# Fitting an antibody to an OmpA/MotB domain

The starting design is an antibody Fv that sits across a helical face of its target, an OmpA/MotB domain-containing protein from Thermodesulfobacteriota. Nothing here is measured in the lab: all structures and binding effects are computational predictions.

Target: MKQALEDSKAASIEREGNLITILLKGDFMFDTNSFIVKPGLYNEIDRISRVLVEYPQTNIIVEGHTDSVGSETYNISLSEKRAIAVQNILTQKNVSPSRISINGLGESQPRATNSTPEGRQQNRRVEVKVSPVGSDPI

Starting design: VH: EVQLVQSGAEVKKPGASVKVSCKASGYTFTDDYIHWVRQAPGQGLEWMGRILPLFNWINYAQKFQGRVTMTRDTSISTAYMELSRLRSDDTAVYYCAREDLDYWGQGTLVTVSS VL: QSVLTQPPSVSEAPRQRVTISCSGSSSNIGSRGVHWYQQLPGKAPKLLIYYNDKRPAGVSDRFSGSKSGTSASLAISGLQSEDEADYYCAAFDISLQEWVFGGGTKLTVL

Numbering runs sequentially along each chain. VH lays hydrophobic side chains against the target's loop residues Phe35 and Ile36 and helix residue Ile84. Both chains form salt bridges with the target's Glu80, and VH also pairs with Lys81. VL covers the helix around Glu72 and reaches a strand at Ile102. Each variant is built on the running best and compared with it.

## The loops around the helical face

Problem: What does VL L96N do in CDR-L3?

Solution: It scores below the starting design. Leu96 has no steady target contact, yet with asparagine the complex cannot be modelled reliably. The contacts do not explain why.

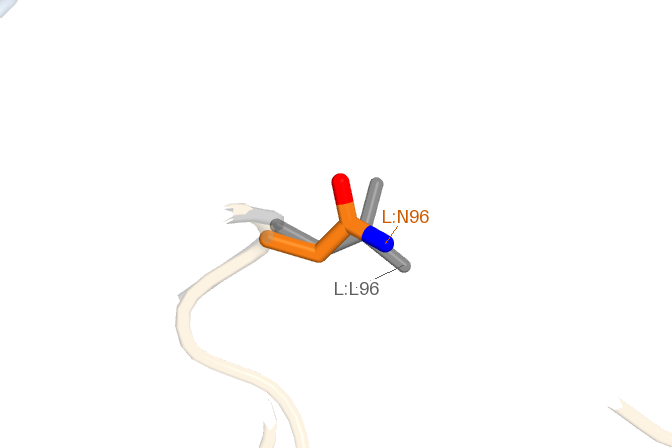
VL L96N, with no target residue near enough to draw; close-ups show old side chains in gray, new ones in orange and target residues in blue. Dashes in these pictures mark polar contacts in a single prediction; a bond that most other predictions lack is treated as absent in the text.

Problem: How does VH L52F fare in CDR-H2?

Solution: It is predicted to bind more weakly. Leu52 rests against target Phe35, while the variant has no dependable placement. A rigid ring may be too bulky here.

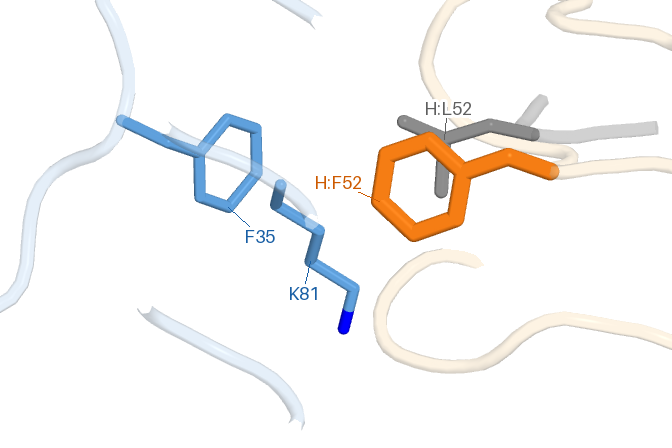
VH L52F beside target Phe35 and Lys81.

Problem: What follows from VH R50H, also in CDR-H2?

Solution: The variant scores far below the running best. Arg50 forms a salt bridge with target Glu80, and with histidine the binding geometry becomes uncertain. Shorter and mostly neutral, histidine probably cannot replace that charge pair.

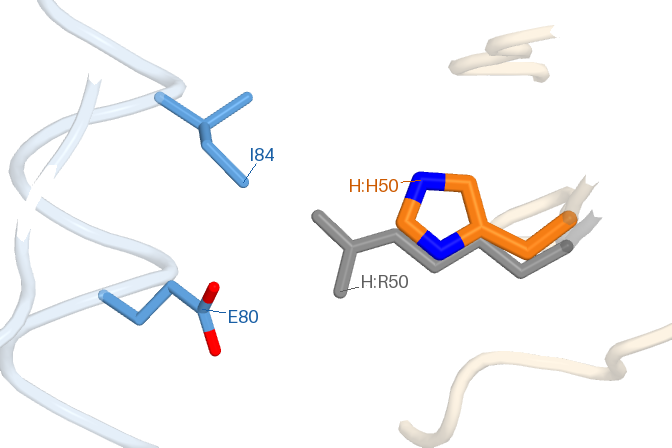
VH R50H with target Glu80 and Ile84.

Problem: How does CDR-H1 respond to VH D31F?

Solution: The edit is expected to reduce affinity. Asp31 hydrogen-bonds to target Lys81 through its backbone. Phenylalanine could do that too, so its bulk or lack of charge may be why no convincing complex emerges.

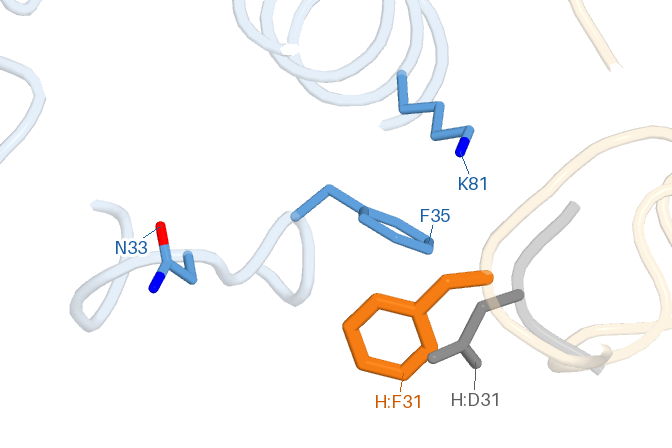
VH D31F near target Asn33, Phe35 and Lys81.

Problem: What about VL Y51H in CDR-L2?

Solution: It is inferior by the score. Tyr51 lies against target Thr73 and Ile76, whereas the histidine variant cannot be placed with confidence. A more polar ring may suit this patch poorly.

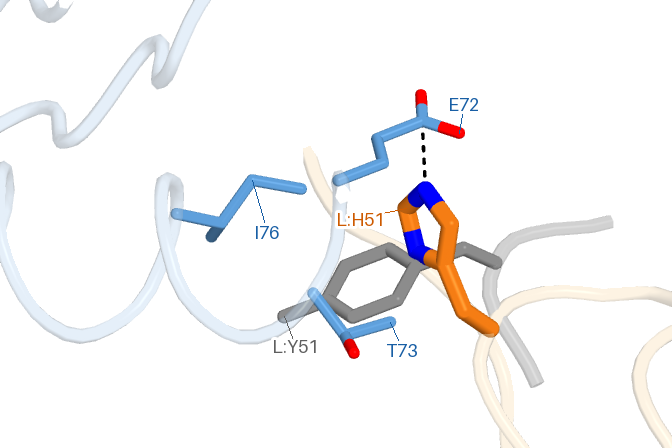
VL Y51H with target Glu72, Thr73 and Ile76.

## CDR-L3 and the neighboring strand

Problem: Does VL F92H make a difference?

Solution: It scores about level, and the starting design remains the running best. Phe92 only grazes target Glu80 and Ile102, and histidine grazes Glu80 alone, so little seems to be at stake.

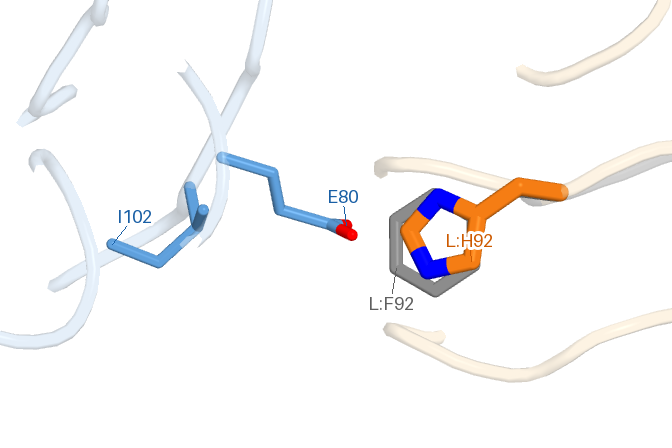
VL F92H near target Glu80 and Ile102.

Problem: What is the effect of VL Q97L?

Solution: Binding is predicted to be much weaker. Gln97 sits against target Ser101 and Ile102 and hydrogen-bonds to the Ile102 backbone. Leucine's side chain cannot make that bond, which may explain why the variant finds no reliable fit.

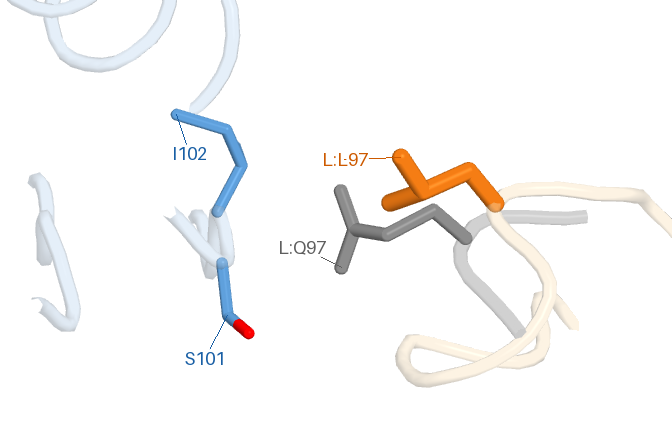
VL Q97L beside target Ser101 and Ile102.

Problem: How does VL S95R compare?

Solution: It scores far above the starting design and becomes the running best. Ser95 makes no lasting contact, but the long, positive arginine reaches target Asp136, and this salt bridge plausibly drives the gain. New packing also appears between VH Tyr33 and target Lys81, VL Arg32 and target Asn103, and VL Ile94 and target Ile138.

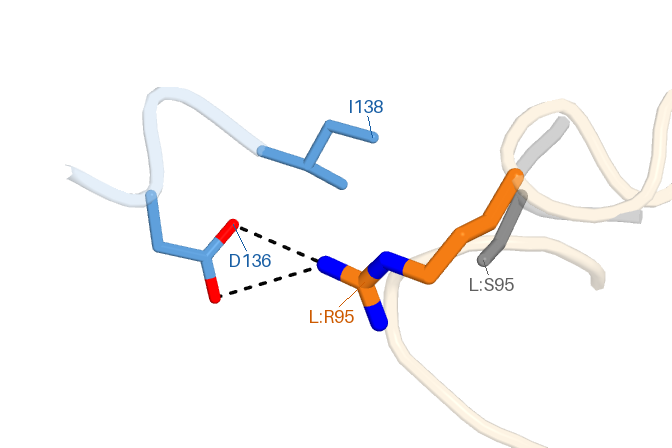
VL S95R with target Asp136 and Ile138.

## The central helix and its flanks

Problem: What happens when VH L52M joins VL F92L and I94F?

Solution: The combination is far inferior by the score and is dropped. Met52 still meets target Phe35, Leu92 brushes Glu80, and Phe94 keeps isoleucine's contacts with Asn103 and Ile138. Elsewhere, VH Tyr33 loses its packing on target Lys81, as does VL Arg32 on Asn103. The new shapes may unsettle the fit, but no single edit can be blamed.

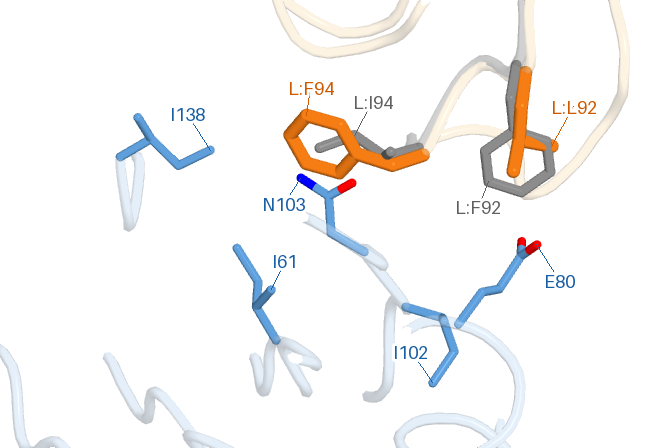
VL I94F and F92L among target Glu80, Ile102, Asn103 and Ile138.

Problem: How do VH L54T, VH E99D and VL R32P fare together?

Solution: They are expected to reduce affinity and are not kept. Thr54 retains leucine's contact with target Phe35. In CDR-H3, the shorter Asp99 keeps the Lys81 salt bridge but loses the hydrogen bond to Ser77. In CDR-L1, proline gives up arginine's salt bridge with Glu80 and its hydrogen bond and packing with Asn103. These polar losses are a likely cause, though their shares are unknown.

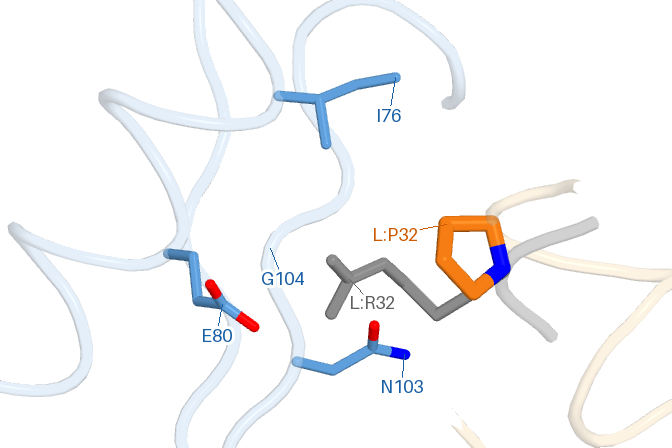
VL R32P with target Ile76, Glu80, Asn103 and Gly104.

Problem: What does VH Y33F do in CDR-H1?

Solution: It is predicted to bind more tightly and joins VL S95R in the running best. Both rings pack against target Lys81 and Ile84, so the contacts show no clear cause. Removing the hydroxyl may spare the cost of burying a polar group.

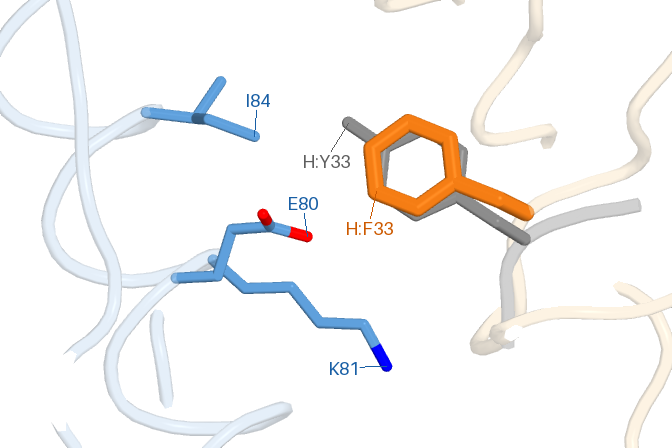
VH Y33F beside target Glu80, Lys81 and Ile84.

Problem: What comes of combining VH L54Y with VL I94T and L96N?

Solution: The variant is superior by the score, and all three edits carry forward. Tyr54 covers target Phe35 and Ile36, where leucine meets only Phe35. Thr94 loses Ile138 and just skims Asn103, while position 96 still has no steady contact.

The Fv also shifts. VH Leu52 moves from target Phe35 to Lys81 and Ile84, VH Asp31 gains Phe35, VH Phe55 leaves Ile36, and VH Trp57 leaves Phe35. The broader ring may help, but the credit belongs to the group, which includes L96N despite its earlier loss alone.

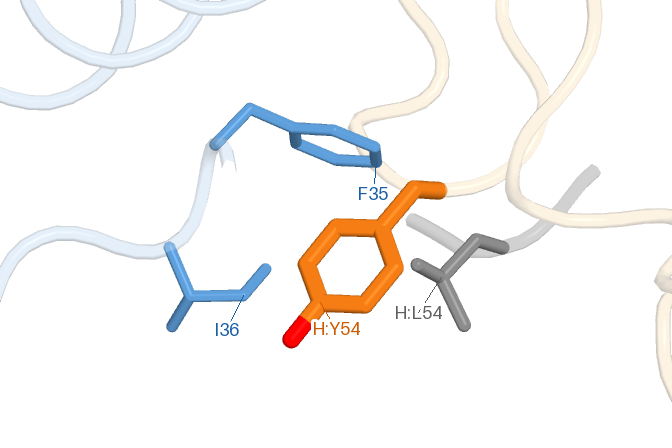
VH L54Y against target Phe35 and Ile36.

## The aromatic residues of CDR-H2 and CDR-L2

Problem: How does VH W57M compare?

Solution: It scores below the running best. Trp57 packs against target Ile84 and Ile102 and hydrogen-bonds to Gln87. Methionine touches Ile84, Gln87 and Asn88 but loses Ile102 and the hydrogen bond. Among other rearrangements, VH Asp100 ends up near target Glu80, so repulsion may add to the cost.

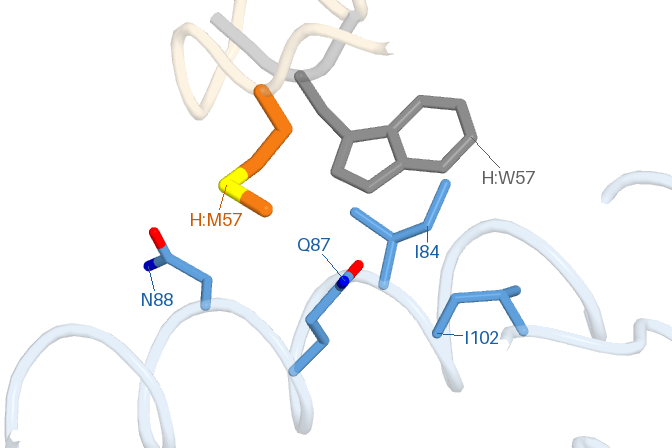
VH W57M among target Ile84, Gln87, Asn88 and Ile102.

Problem: What does VL Y51V change?

Solution: Predicted affinity is essentially unchanged, and tyrosine stays. Its ring covers target Glu72, Thr73 and Ile76, while valine only brushes the first two. That packing appears dispensable here, so histidine's earlier loss may reflect its polarity or the different background more than its size.

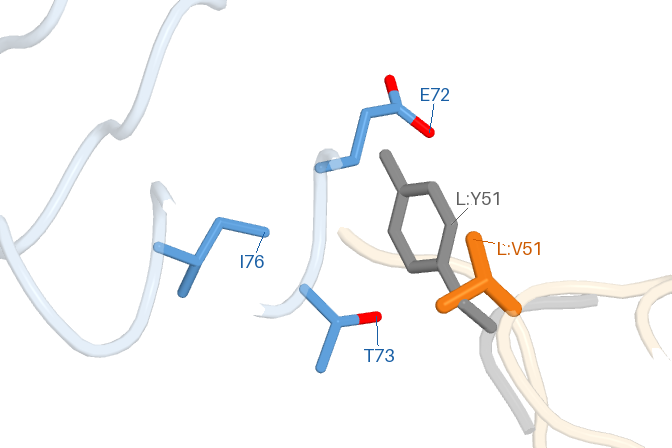
VL Y51V near target Glu72, Thr73 and Ile76.

Problem: Does VH Y54F matter?

Solution: The two designs score about the same, so Tyr54 remains. Either ring covers target Phe35 and Ile36, suggesting that the hydroxyl adds little.

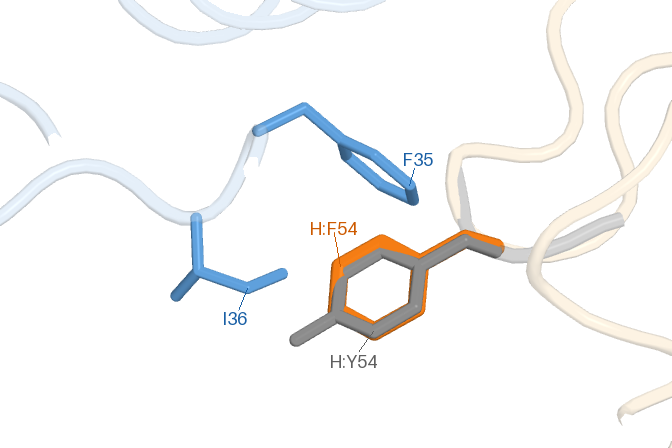
VH Y54F against target Phe35 and Ile36.

Problem: What is the result of VH F55W?

Solution: It is predicted to bind more weakly. Phe55 nestles among target Phe35, Ile84, Ala85 and Asn88. Tryptophan keeps the others but loses Ile84, perhaps because its larger ring cannot sit as deeply.

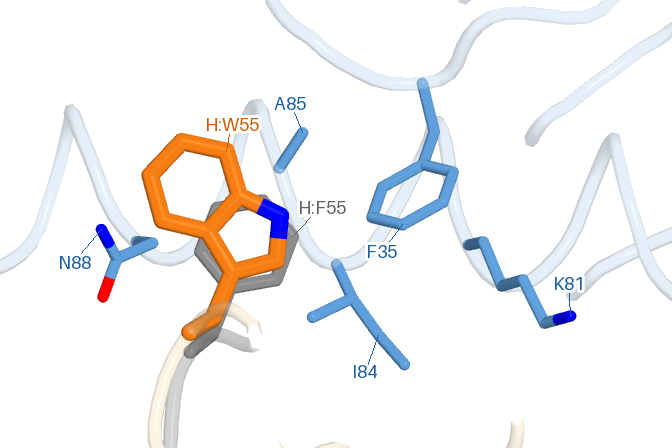
VH F55W with target Phe35, Ile84, Ala85 and Asn88.

## The whole interface

The best design overall carries VH Y33F and L54Y with VL I94T, S95R and L96N. It scores far above the start, and its interface is modelled with confidence.

Final design: VH: EVQLVQSGAEVKKPGASVKVSCKASGYTFTDDFIHWVRQAPGQGLEWMGRILPYFNWINYAQKFQGRVTMTRDTSISTAYMELSRLRSDDTAVYYCAREDLDYWGQGTLVTVSS VL: QSVLTQPPSVSEAPRQRVTISCSGSSSNIGSRGVHWYQQLPGKAPKLLIYYNDKRPAGVSDRFSGSKSGTSASLAISGLQSEDEADYYCAAFDTRNQEWVFGGGTKLTVL

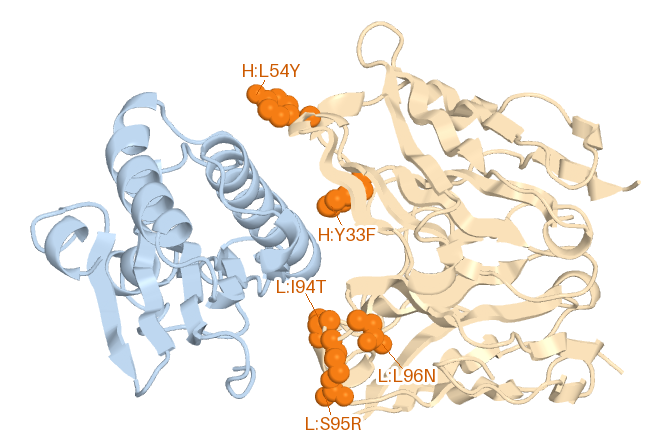
The final complex, with the target in pale blue, the binder in pale orange and side chains that differ from the start as orange spheres.

The predictions favor complementary charges along the target's helix: VH Arg50 and VL Arg32 for Glu80, VH Asp32 and Glu99 for Lys81, and VL Lys54 for Glu72. Beside them, the target's Phe35, Ile36 and Ile84 suit a close-fitting hydrophobic cover. That means phenylalanine at VH 33 and 55, leucine at VH 52, tyrosine or phenylalanine at VH 54, and tryptophan at VH 57, which also hydrogen-bonds to target Gln87.

VL Arg95 and Gln97 are favored by their single-edit variants, although neither shows a steady contact in the final, shifted complex. VL 92 tolerates histidine, and VL 51 tolerates valine. The predictions argue against removing the arginines that face Glu80, placing phenylalanine at VH 31 or 52, enlarging VH Phe55, or introducing histidine at VL 51 or leucine at VL 97.